The target is a helix-turn-helix domain containing protein from an uncultured Caudovirales phage, possibly a single domain of it: MSSRTIRTSGFCPSDMKSNDILKQLWAIKSRAAEPVPKGYKSREDWAKEWGIHLSTARMWLMEMERAGKMKSVRLRFFDGRRIQMKYFYG

The starting binder is a 116-residue nanobody (VHH): QVQLQESGGGLVQAGGSLRLSCAASGNVSSIDGYGWYRQAPGKEREFVAGIINGVTNYADSVKGRFTISRDNAKNTVYLQMNSLKPEDTAVYYCAALLDETMSLYWGQGTQVTVSS

Predicted complex (target, then binder):
């Protein structure tokens, strides 16, 4: 039964198992990503949807969040190479 | 349901001015902000000006010449276009940012033609 929680664990290096430990850590890191909530998009995706530059989208999102019309979340996001913290708006 | 009606377009000489209006009706309480976009023949629609919570934004190509403003009592947004150039020739569209979908609802457009 797969866990709903992704955990990071410490390293346990050894002679012939160090490659396996690195593979395990990679799998843990990629599973540490958080799913983007329904209806939430990145700033870049909102800019594309609204047909505006990123700087304008940042201003629009900020004003709508200030007015309580949108919310932001900061998530662990896997960009295909590593986990990074990224804001999503919805 | 929201409805947008643009007006004020027409033919004007280079260096002249026009004022576009966009009257919103229907469920206007669902509108979070307004934008003006334009589309010249053979080109993609592009952002011109927007207003959300009194904060305005402009495309670089129109900054200093165009002014967006809003009359909340009339549910109307305006685009004052000064120092018009032939490259400003386009169909101008009003857009409303809807709070339910966070998407743009589009008006039908009004033609602006700037002759040299």
């Amino acid at each position: 039964m797969s866990s709903r929680t992704i955990r990071t664990s410490g390293f346990c290096p050894s002679d012939m198992k160090s490659n396996d430990i690195l593979k395990q850590l990679w799998a843990i890191k990629s599973r540490a990503a958080e799913p983007v909530p329904k209806g939430y998009k990145s700033r870049e995706d909102w800019a594309k949807e609204w047909g505006i530059h990123l700087s304008t989208a940042r201003m629009w999102l900020m004003e709508m969040e200030r007015a309580g019309k949108m919310k932001s979340v900061r998530l662990r996001f896997f960009d295909g190479r590593r986990i990074q913290m990224k804001y999503f708006y919805g | 349901q929201v409805q947008l009606q643009e007006s004020g377009g027409g033919l004007v000489q280079a260096g002249g001015s026009l004022r576009l209006s966009c009257a919103a009706s229907g469920n206007v309480s669902s509108i979070d902000g307004y934008g003006w976009y334009r589309q010249a023949p053979g080109k993609e629609r592009e952002f011109v000006a927007g207003i959300i919570n009194g904060v305005t934004n402009y495309a670089d190509s129109v900054k200093g010449r165009f002014t967006i403003s809003r009359d909340n009592a009339k549910n109307t947004v305006y685009l004052q276009m000064n120092s018009l150039k032939p490259e400003d020739t386009a169909v101008y569209y009003c857009a409303a940012l809807l709070d339910e979908t966070m998407s743009l609802y589009w008006g039908q457009g009004t033609q602006v033609t700037v002759s040299s």

The site comprises target residues W46, E49, W50, T56, M59, W60, E63 and M64 in helices, and G51, I52, K69 and M70 in loops. It is rich in tryptophan and methionine, with a few charged side chains. Numbering is sequential along each chain and follows no antibody scheme, and every mutation is in the binder. The parent is the best design so far. Structures and binding changes come from a model's assessment of each variant's predicted interface, not from measurement.

## Step 1: M102 and L104

M102->L with L104->I makes predicted binding much weaker. In the parent's CDR3, M102 lies against target W46, M64, K69 and M70 and makes a backbone hydrogen bond to target W50, which binder L104 also touches. The variant has no reliable placement. Both mutations keep the side chains hydrophobic, so shape may matter here, though their effects cannot be separated.

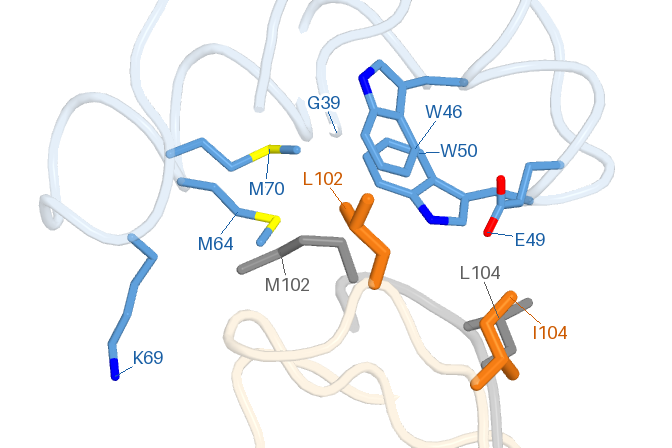
M102->L and L104->I are overlaid on the parent's pose near target W46, W50, M64 and M70, with old side chains gray, new ones orange and target residues blue. Dashes in these pictures mark polar contacts in a single prediction; the text counts only contacts that most of the models share.

## Step 2: I52 and V55

I52->L with V55->I leaves predicted binding about the same. In CDR2, L52 keeps the contact with target W60 and adds E63, while binder I55 meets target E63 as valine did. Losses elsewhere, including the hydrogen bond from binder N53 to the target E63 backbone, may offset the gain. Neither mutation is kept.

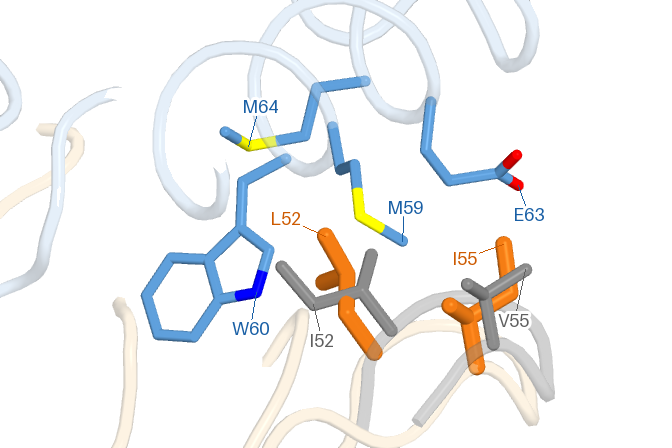
I52->L and V55->I are shown with target M59, W60, E63 and M64.

## Step 3: G50, I52 and S103

The combination of G50->S, I52->L and S103->T comes out far behind in the prediction. Binder G50 and S103 only graze target W60 and E49, respectively, and the new contacts are uncertain. Since step 2 tolerates L52, suspicion falls on the other mutations; there may be little room for a side chain at binder position 50.

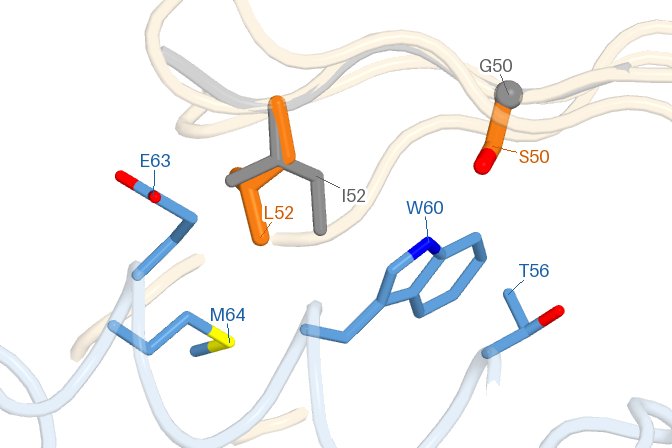
I52->L and G50->S are superimposed on the parent's pose beside target T56, W60, E63 and M64.

## Step 4: D32, I52 and V55

With D32->R, I52->R and V55->T, predicted binding is much weaker. In the parent, D32 of CDR1 forms a salt bridge with target K69, and binder I52 and V55 rest on target W60 and E63. No dependable pose emerges, but repulsion from that lysine and the loss of hydrophobic side chains are both plausible costs.

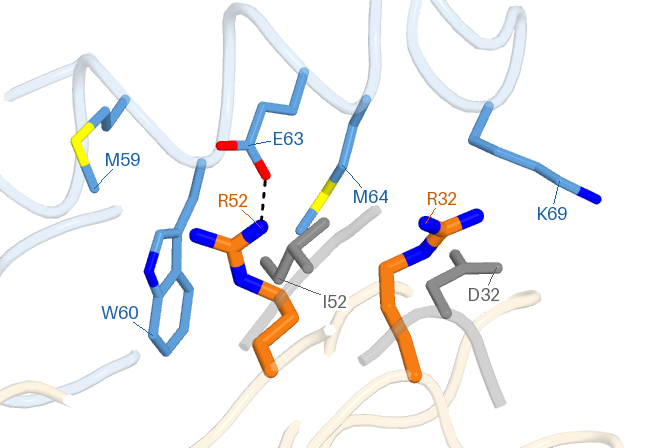
I52->R and D32->R appear with target W60, E63, M64 and K69.

## Step 5: D32, L97 and S103

D32->A, L97->P and S103->E put the variant behind in the prediction. Alanine cannot keep the salt bridge to target K69, and proline replaces a CDR3 leucine that sits against target W50 and M64. Binder E103 could also repel target E49. With the variant's placement unresolved, these explanations remain inferences.

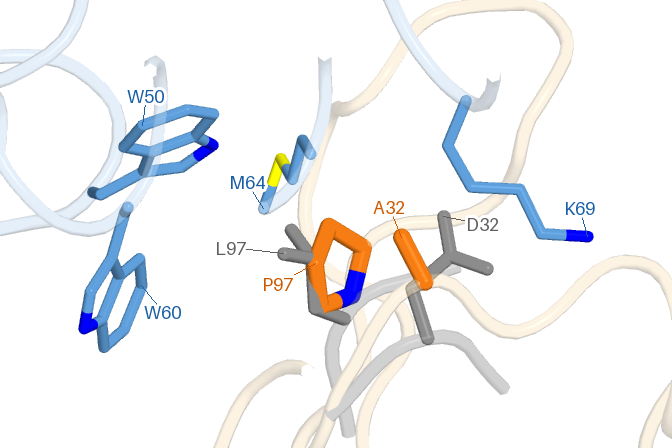
L97->P and D32->A are drawn with target W50, W60, M64 and K69.

## Step 6: N57 and S103

After N57->Q and S103->D, predicted binding is far weaker. Binder N57 touches target T56 and hydrogen-bonds to target W60, whereas the variant cannot be positioned with confidence. The longer glutamine may misalign that bond, and aspartate may bring an unfavorable charge near target E49.

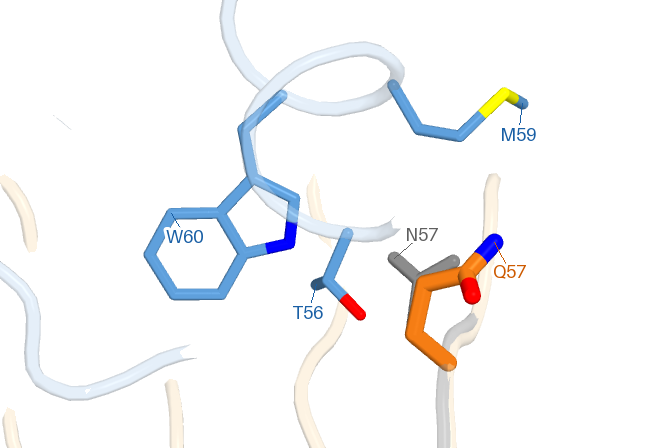
N57->Q is laid over the parent's pose near target T56, M59 and W60.

## Step 7: V55 and L97

V55->L paired with L97->F falls far behind in the prediction. The parent's V55 contacts target E63, and its L97 fits against target W50 and M64. A rigid phenyl ring may be too bulky for the leucine's place, but there is no trustworthy pose to confirm this or to exclude an effect of binder L55.

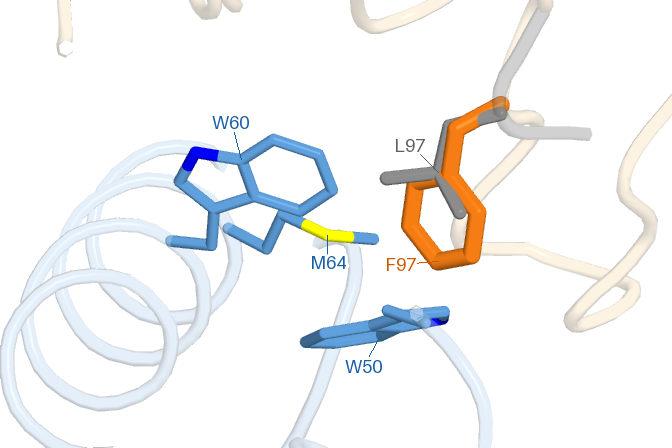
L97->F is overlaid on the parent's pose among target W50, W60 and M64.

## Step 8: I52, N53 and L97

Together, I52->A, N53->D and L97->P give much weaker predicted binding. The new contacts are unresolved. Alanine offers target W60 less surface, and aspartate cannot donate a side-chain hydrogen bond to the target E63 backbone as asparagine can. Proline may again disturb CDR3. The starting design is still the parent.

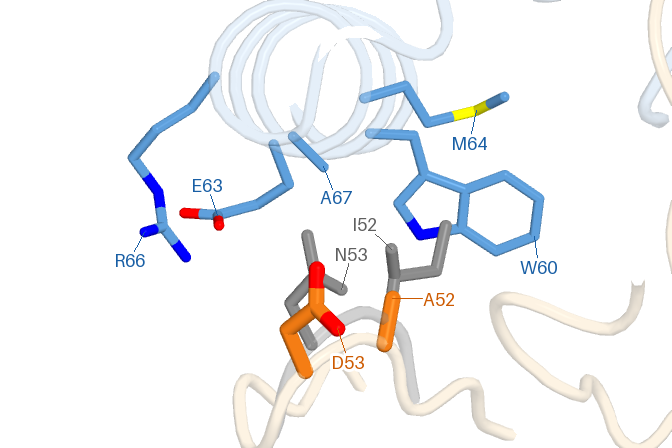
N53->D and I52->A are placed on the parent's pose with target W60, E63, M64 and R66.

## Step 9: I52, N53 and G54

I52->L, N53->G and G54->S come out ahead in the prediction, and this variant becomes the parent. Binder L52 now reaches target E63 and M64 as well as W60, and binder V55 gains target M59. Binder G53 and S54 only brush target E63, so the hydrogen bond to its backbone is gone, and binder D32 leaves target M64. Because L52 brings no net gain in step 2, the altered turn may help seat CDR2 against the helix.

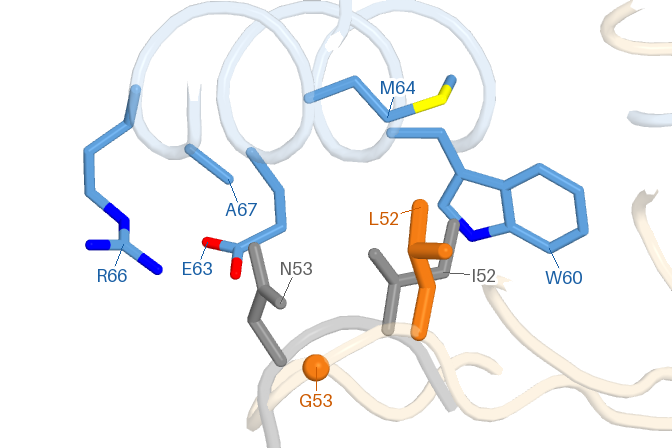
I52->L and N53->G are shown beside target W60, E63, M64, R66 and A67.

## Step 10: S54, S103 and L104

S54->T, S103->R and L104->K leave predicted binding much weaker than the new parent's. Both serines are marginal to the interface, whereas binder L104 lies on target W50. The variant finds no reliable pose. A charge in place of that leucine may be costly, and any attraction between binder R103 and target E49 evidently does not compensate.

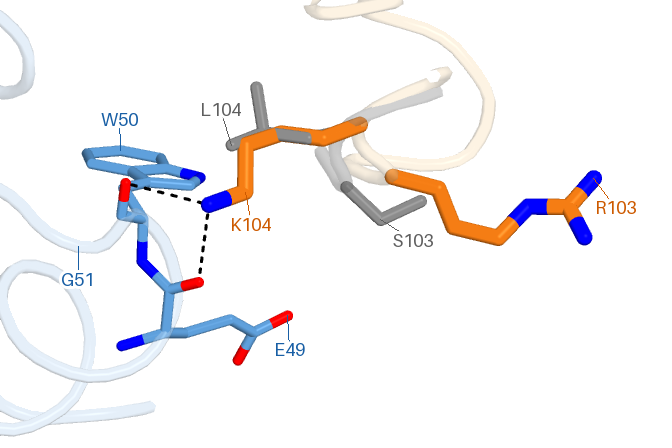
L104->K and S103->R appear with target E49, W50 and G51.

## Step 11: G50 and L52

The variant carrying G50->D and L52->P is far behind in the prediction. Its contacts cannot be assigned. Aspartate would add bulk and charge next to target W60, while proline could distort CDR2 and give up leucine's packing against target W60, E63 and M64.

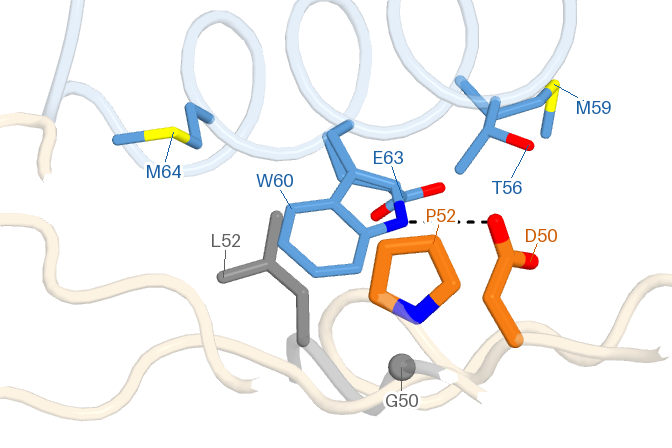
L52->P and G50->D are drawn with target T56, W60, E63 and M64.

## Step 12: L52 and V55

L52->R with V55->T makes predicted binding weaker. Binder R52 still meets target W60 and M64 and forms a salt bridge with E63, but its charge lies close to target K69. Binder T55 retains only slight contact with target M59 and E63. Binder L97 shifts from target M64 to W60, and binder F47 and D32 lose packing. The salt bridge appears insufficient to offset these changes.

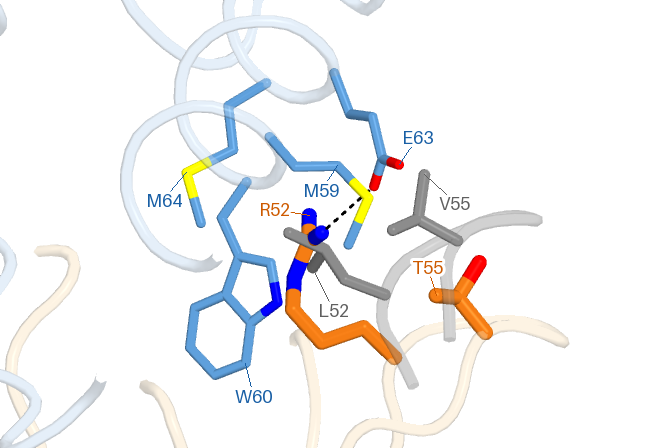
L52->R and V55->T are shown with target M59, W60, E63 and M64.

## Step 13: V55 and N57

With V55->I and N57->S, predicted binding is stronger, and both mutations carry forward. Binder I55 keeps target M59 and E63 and extends to W60. Binder S57 preserves the hydrogen bond to target W60 while giving up contact with T56. The smaller serine may let the larger isoleucine settle closer, although neither is tested alone.

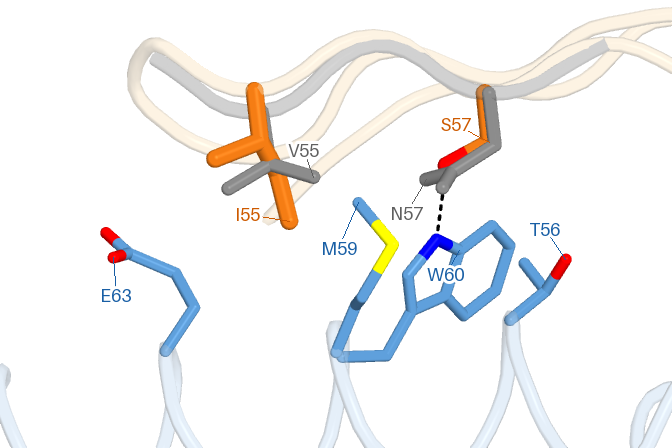
V55->I and N57->S appear beside target T56, M59, W60 and E63.

## Step 14: G53 and L97

G53->N and L97->A drop the design far behind in the prediction. No credible pose is available. Asparagine at binder position 53 is compatible with the starting interface, so the likelier cause is alanine, which is probably too short to replace leucine against target W50 and M64.

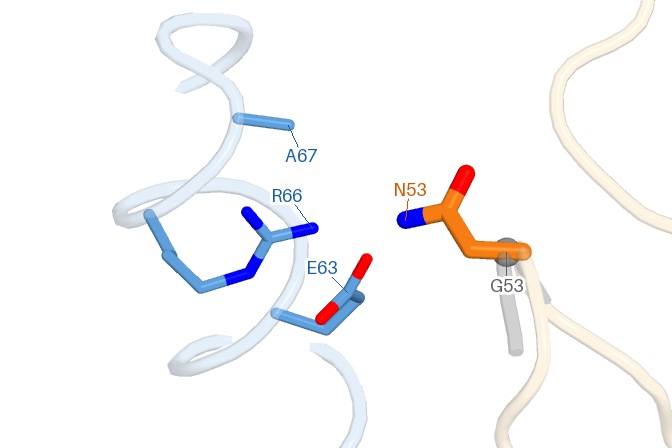
G53->N is superimposed on the parent's pose near target E63, R66 and A67.

## Step 15: S57 and S103

For S57->Y with S103->Q, predicted binding is much weaker. The parent's S57 hydrogen-bonds to target W60, and a tyrosine ring may not fit in that space. The variant's placement is uncertain, and the change near target E49 could contribute as well.

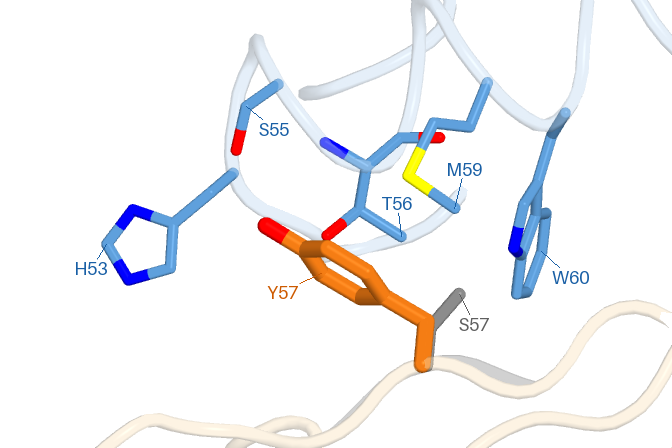
S57->Y is overlaid on the parent's pose with target H53, S55, T56, M59 and W60.

## Step 16: L52 and S57

The reversions L52->I and S57->N come out behind in the prediction. Binder I52 holds target W60 but loses E63 and M64. Binder N57 regains target T56 and keeps its hydrogen bond, yet binder I55 withdraws from target M59 and W60. This suggests that the CDR2 side chains fit the helix as a group.

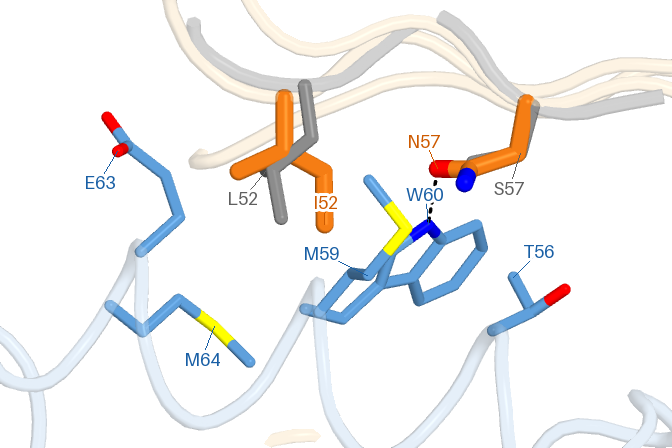
L52->I and S57->N are drawn with target T56, M59, W60, E63 and M64.

## Step 17: D32 and D99

D32->L with D99->S yields stronger predicted binding and becomes the parent. Binder L32 rests against target K69 without the former salt bridge. Binder D99, by now only skimming that lysine, gives way to a serine with no stable contact, and binder I55 loses target W60. The contacts do not explain the gain, though leucine may suit the hydrocarbon stem of the lysine.

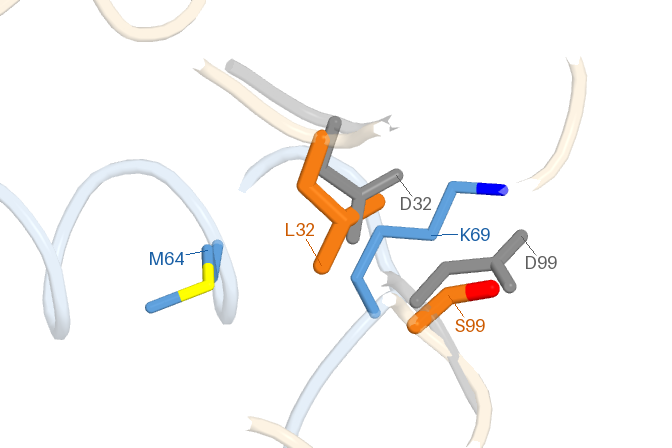
D32->L and D99->S are shown with target M64 and K69.

## Step 18: V28 and L52

V28->T with L52->I finishes about level in the prediction, and the parent is retained. Binder position 28 makes no lasting contact in either form. Binder I52 again keeps target W60 while losing E63 and M64, and binder F47 gains target T56. This tolerance hints that S57->N contributes to the decline in step 16, although the parents differ.

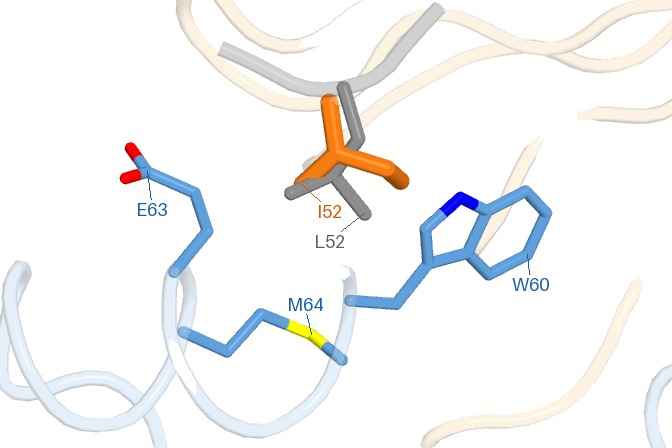
L52->I appears with target W60, E63 and M64.

## Final design

The best design comes from step 17 and is far ahead of the start in the prediction. It carries D32->L, I52->L, N53->G, G54->S, V55->I, N57->S and D99->S, and its interface is modelled with confidence.

Final sequence: QVQLQESGGGLVQAGGSLRLSCAASGNVSSILGYGWYRQAPGKEREFVAGILGSITSYADSVKGRFTISRDNAKNTVYLQMNSLKPEDTAVYYCAALLSETMSLYWGQGTQVTVSS

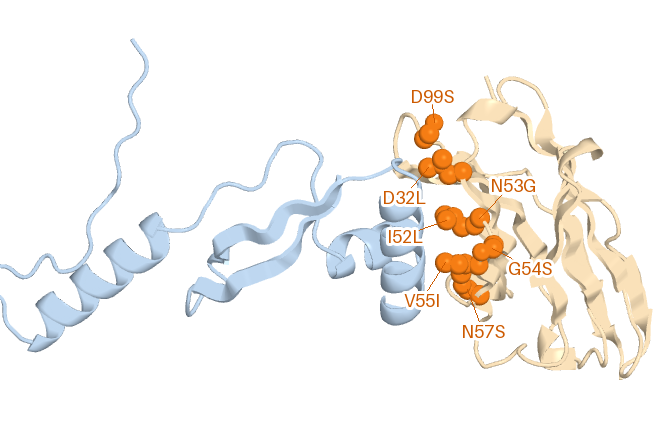
The final complex shows the target in pale blue and the binder in pale orange, with side chains that differ from the start as orange spheres.

## What the target wants

The predictions favor hydrophobic side chains of moderate size against the target's tryptophans and methionines. In CDR3, L97 covers target W50 and M64, binder L104 adds to the packing on W50, and binder M102 reaches target W46, M64 and M70. The framework also contributes: Y37 hydrogen-bonds to the target W50 backbone, and binder F47 lies against target I52 and W60.

In CDR2, the favored arrangement has leucine or isoleucine at 52 against target W60, a glycine-serine turn at 53 and 54, isoleucine at 55 against target M59 and E63, and a small hydrogen-bonding serine at 57. Target K69 does not appear to need a salt bridge, since binder L32 and S99 together are preferred to the aspartates.

The predictions disfavor variants with a side chain at binder position 50, proline, alanine or arginine at 52, threonine at 55, or larger residues such as glutamine or tyrosine at 57. Every variant that alters binder L97, M102, S103 or L104 also falls behind. All these mutations occur in combinations, so the preference at any single position remains an inference.